# Fitting a helical minibinder to a tail assembly chaperone

A lone phenylalanine lies near the end of this target, a tail assembly chaperone protein, on a largely helical surface where oily side chains mix with serines and a few charges. A script made substitutions in a 94-residue minibinder against that surface, always working from the best design so far, the parent sequence. Every structure and binding effect described here was computed, and none was measured.

Target: MTKNLTLPSGKTATIRDGKGKDLLQAQIKAKNSEEIPYALIAELCEIEGQNLVYEDILEMDLSDVIALQAEISGKFPQSLTAKA

Starting binder: SNSNRLVSSDVLKPILAGDKAEAEAAIAAEEAEIEAAGGATDGEREYLMILKYFANLFEGLSKALDKDPTVPATDVPKVEQMGRNLRELVRAFN

The binder's second helix ran from the target's Phe76 and Leu80, past Leu23 and Pro37, to Glu34. Its third helix followed the target from Ser63 to Leu80.

## Helix 2, from Glu34 to Leu23

The first step combined K52E, E59K, G60S and P72A, and the predicted effect was positive. Binder Glu59 had sat close to the target's Glu34, pairing two negative charges, whereas the new lysine rested against it. Ser60 grazed the target's Glu34, Pro37 and Tyr38. Position 52 made no lasting contact either way, and position 72, on a strand, lost a faint one with target Ser63. Relief of repulsion is a plausible explanation, though no substitution was tested alone. All four entered the parent sequence.

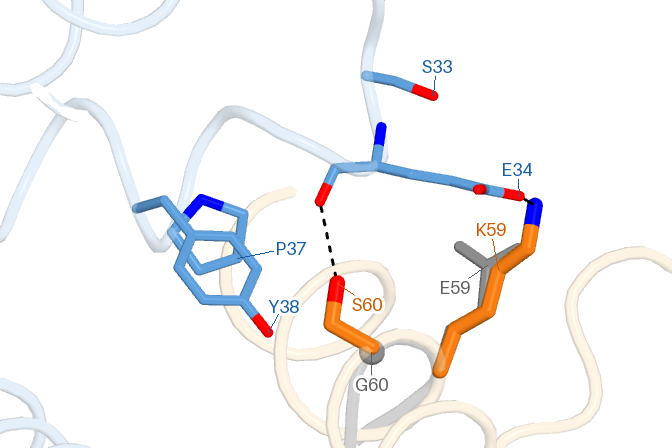
E59K and G60S beside target Ser33, Glu34, Pro37 and Tyr38, with old side chains in gray, new ones in orange and target residues in blue. Here and below, any dashes link polar atoms that lie close in one sampled model; the discussion ignores those that don't recur across predictions.

Next came Y47Q, Y53H, N56D and K78L, giving a far poorer predicted binder that was set aside. The model could not place it reliably. In the parent, Tyr53 lay against the target's Leu23, Pro37, Leu40 and Phe76, while Asn56 hydrogen-bonded to the backbone of target Ser33. Lys78, on helix 3, covered target Ile66, Ala67 and Ala70, and Tyr47 only brushed Leu80. A smaller, more polar histidine may have filled the tyrosine's oily site badly, but the blame could not be assigned.

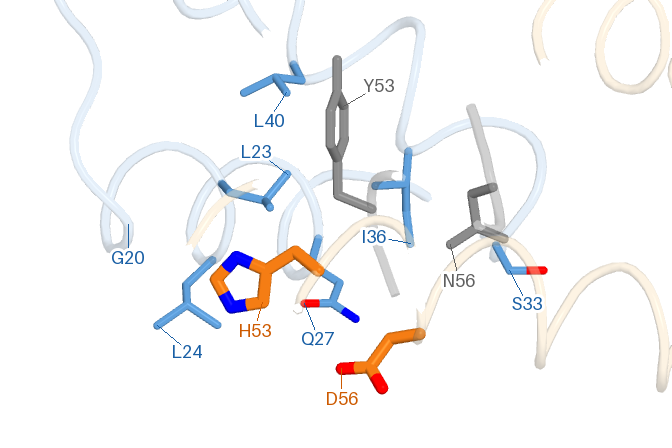
Y53H and N56D with target Leu23, Gln27, Ser33, Ile36 and Leu40.

## Around Phe76 and Leu80

With G43M, the predicted effect was neutral, and the parent stood. Glycine and methionine at this helix 2 position both just reached the target's Leu80, so the extra length found little to hold.

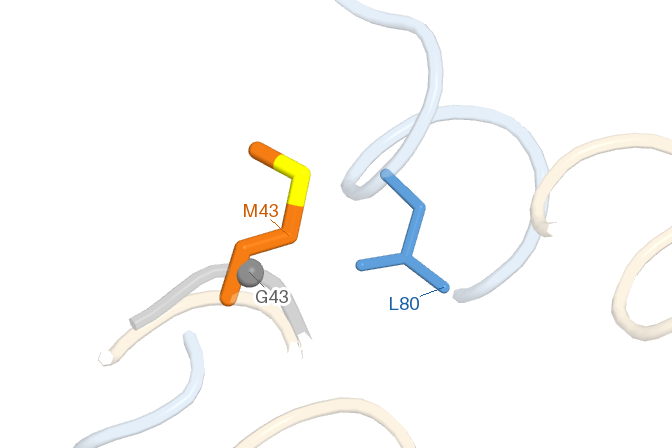
G43M near target Leu80.

L89M was about as likely to bind as the parent, by the model, and was not kept. On helix 3, the leucine met the target's Pro77 and Leu80. Methionine retained both and added Phe76, suggesting that either hydrophobic side chain served adequately.

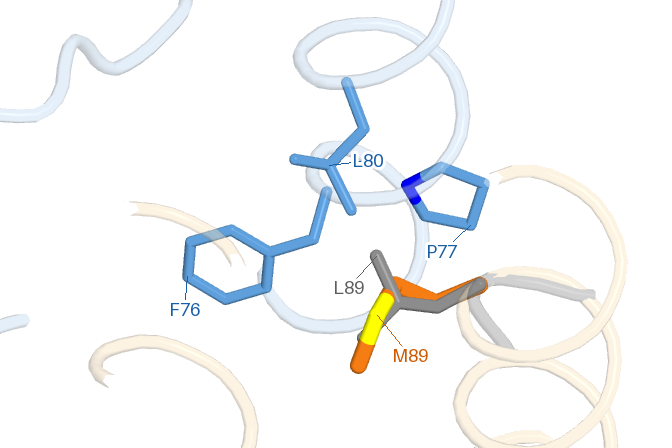
L89M with target Phe76, Pro77 and Leu80.

I50G was expected neither to help nor to hurt, so isoleucine stayed. This helix 2 side chain had leaned on the target's Phe76 and Leu80, while glycine scarcely reached Phe76. Binder Phe54 and Leu89 picked up contacts with that ring, perhaps compensating, although Tyr53 lost target Leu23 and Asn56 lost its hydrogen bond.

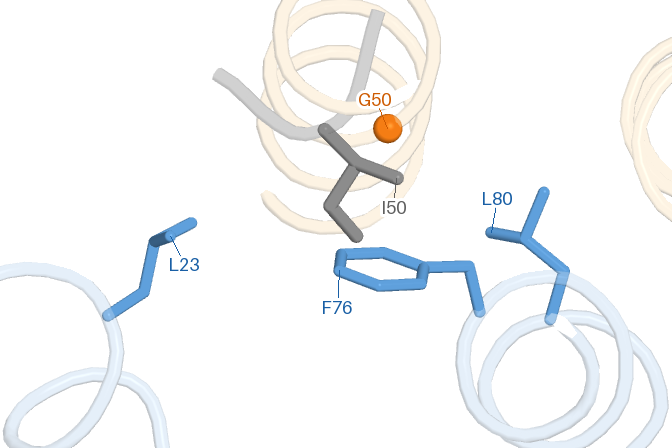
I50G with target Leu23, Phe76 and Leu80.

The step combining M49Q, Y53R, L61W and K78V was much less likely to bind, by the model, and was dropped. No dependable complex emerged. On helix 2, Met49 had touched the target's Gly20, Leu23 and Gln27, and Leu61 had touched Ile66. Glutamine and arginine brought polarity and charge to positions facing Leu23, a likely mismatch. However, both steps that replaced Tyr53 also replaced Lys78, so their roles remained entangled.

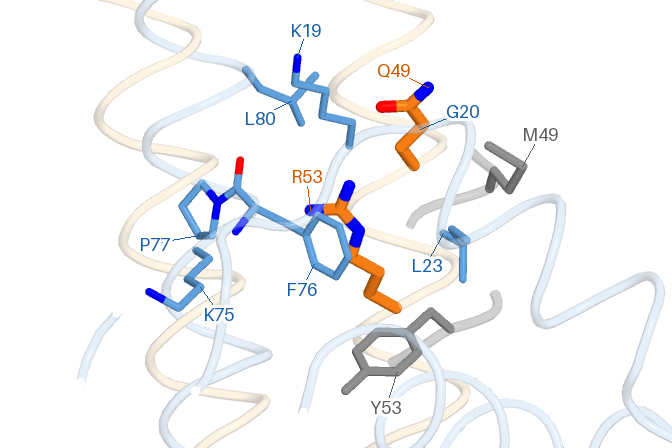
Y53R and M49Q, overlaid on the parent's pose, with target Gly20, Leu23, Phe76 and Leu80.

L89I made an equally good predicted binder and left the parent in place. Like methionine, isoleucine added the target's Phe76 to Pro77 and Leu80, while binder Asn85 lost a hydrogen bond to the backbone of target Ala70. Position 89 seemed indifferent among these similarly sized side chains.

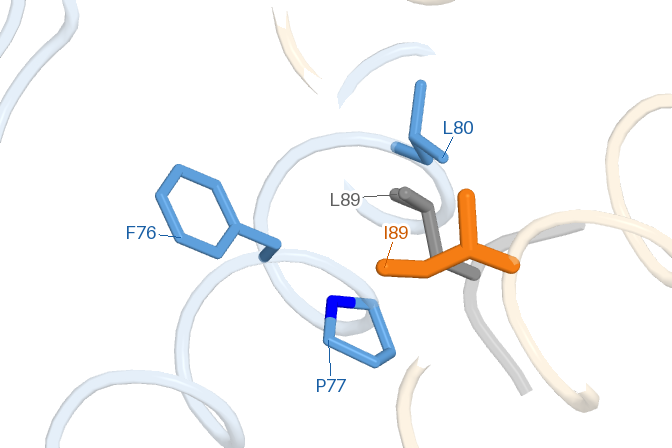
L89I with target Phe76, Pro77 and Leu80.

For G43K, the predicted effect was negligible, and glycine was retained. The lysine lay against the target's Lys83, replacing a glancing contact with Leu80. As with methionine, a long side chain at this edge apparently offered nothing.

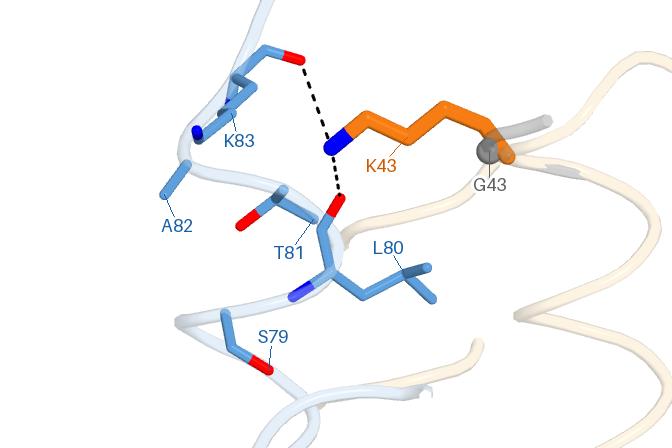
G43K beside the target stretch from Ser79 to Lys83.

## The Ser63–Ser73 helix and the wider interface

D75N was expected to help, and it joined the parent sequence. On helix 3, both aspartate and asparagine hydrogen-bonded to the target's Ser63 and touched Ile66. Elsewhere, binder Phe54 gained target Phe76 and Val71 gained Leu62, while Asn56 lost its bond to Ser33. A neutral amide may suit this spot because it keeps the hydrogen bond without bringing negative charge toward the target's Asp61 and Asp64.

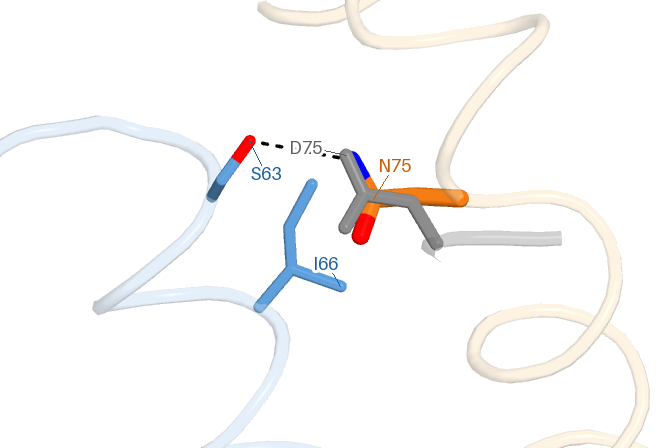
D75N with target Ser63 and Ile66.

A55L was expected to hurt and went no further. Neither side chain at this helix 2 position made lasting contact with the target. Binder Tyr53 gained target Ser73, but hydrogen bonds from Lys20 to target Ser33 and from Ser60 to the backbone of target Glu34 disappeared. Any effect was presumably indirect.

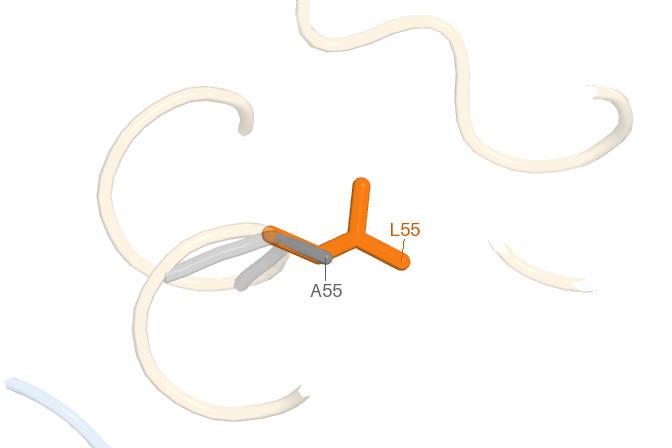
A55L, with no target residue close enough to draw.

Together, Y47Q, L61F, K63T and Q81M gave a poorer predicted binder, leaving the parent unchanged. Thr63, on helix 2, gave up the lysine's salt bridge to the target's Glu34, and Gln47 no longer reached Leu80. Phe61 kept target Ile66, and Met81 settled against Ala70. Binder Glu46 also lost a salt bridge to target Lys83. The missing charge pairs may have outweighed the added hydrophobic contact.

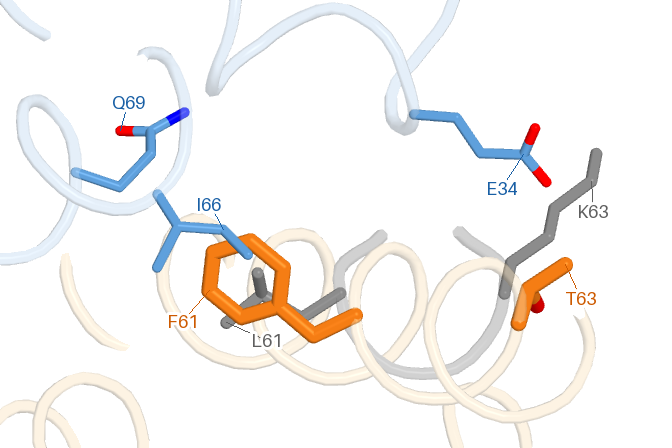
L61F and K63T with target Glu34, Ile66 and Gln69.

On helix 3, N75L, K78R, M82Y and L89F had a strongly negative predicted effect and were discarded. Leu75 could not hydrogen-bond to the target's Ser63, and Arg78 lost Ala70. Yet Tyr82 added hydrogen bonds to target Gln69 and the backbone of Ile66, and Phe89 added Pro77. The contacts did not account for so large a decline, though two new rings may have crowded the interface.

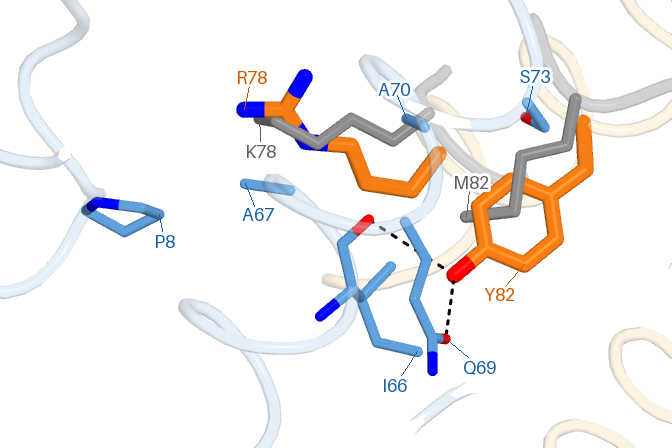
M82Y and K78R with target Ile66, Ala67, Gln69, Ala70 and Ser73.

After K20F, I50Y, L61F and N85T, the design was far less likely to bind, by the model, and the parent was kept. Phe20, on helix 1, lost the lysine's hydrogen bond to the target's Ser33. Thr85 touched target Pro77 but abandoned the asparagine's bonds to Ser73 and the backbone of Ala70. Tyr50 and Phe61 added target Leu23 and Gln69, respectively. Extra bulk seemed a poor exchange for hydrogen bonds, though no single cause was isolated.

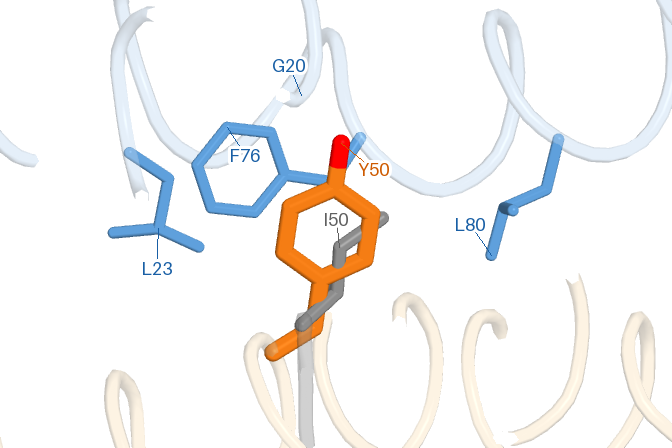
I50Y with target Gly20, Leu23, Phe76 and Leu80.

A72P with M82I yielded a better predicted binder, and both were carried forward. The restored proline rested on the target's Ser63, which alanine had not held. Ile82 kept the methionine's contacts with target Gln69 and Ala70 but released Ile66. Farther off, binder Glu30 replaced Glu46 as the salt-bridge partner of target Lys83, Met49 gained Gln27 and Ile50 gained Leu23, while Lys20 and Ser60 lost their hydrogen bonds. The two less flexible residues may have reseated the binder, but their shares were not separated.

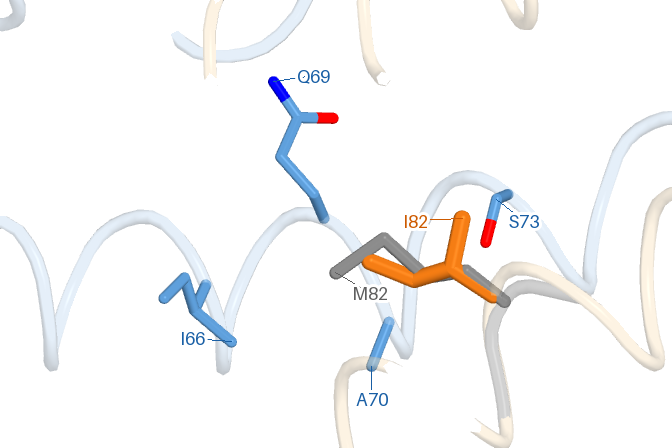
M82I with target Ile66, Gln69, Ala70 and Ser73.

## Helix 2 near Lys83, and its helix 3 neighbours

E44W, L65V, I82S and A92L were together expected to hurt badly and were not adopted. The model found no trustworthy arrangement. In the parent, Glu44 touched the target's Lys83, Leu65 touched Leu62, and Ile82 covered Gln69 and Ala70, while Ala92 had no regular partner. Shrinking two hydrophobic contacts and removing an acid beside a lysine could each have contributed.

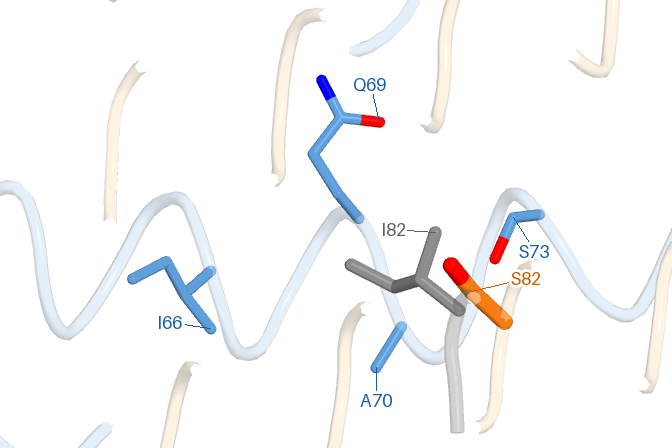
I82S, overlaid on the parent's pose, with target Ile66, Gln69, Ala70 and Ser73.

E46A alone had a large negative predicted effect, so glutamate stayed. It had lain against the target's Leu80, which alanine hardly reached. Binder Glu30 also lost its salt bridge to target Lys83, and Met49 and Ile50 lost Gln27 and Leu23, despite new contacts toward Ser33, Leu62 and Ser63. Glu46 had no salt bridge in this parent, so its length may have helped seat this end of helix 2.

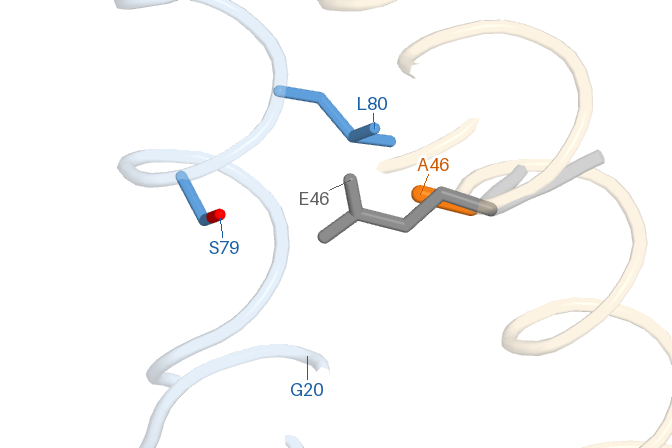
E46A with target Gly20, Ser79 and Leu80.

## The whole interface

The best design came from the A72P and M82I step. It differed from the start by K52E, E59K, G60S, D75N and M82I, and was a far better predicted binder with a confidently modelled interface.

Final binder: SNSNRLVSSDVLKPILAGDKAEAEAAIAAEEAEIEAAGGATDGEREYLMILEYFANLFKSLSKALDKDPTVPATNVPKVEQIGRNLRELVRAFN

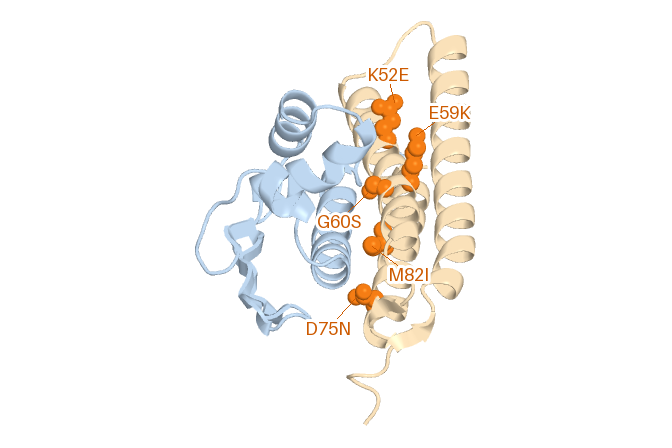
The final complex, with the target in pale blue, the binder in pale orange and side chains that differ from the start as orange spheres.

The predictions favored a hydrophobic middle, with binder Met49, Tyr53, Phe54 and Leu57 covering the target's Leu23, Pro37, Leu40 and Ser73, and Leu61 and Ile82 along its Ile66–Ala70 stretch. Position 89 accepted leucine, methionine or isoleucine, and positions 43 and 50 tolerated very different sizes.

Around that middle, they favored lysines at 59 and 63 facing target Glu34, glutamate at 30 facing Lys83, and asparagines at 75 and 85 hydrogen-bonding to the Ser63–Ser73 helix. Single substitutions supported Asn75, Glu46 and Ala55, while the other preferences rested on contacts and grouped changes. The predictions argued against trimming Glu46, putting leucine at 55, replacing Tyr53 and Lys78 together, or trading polar partners for bulk.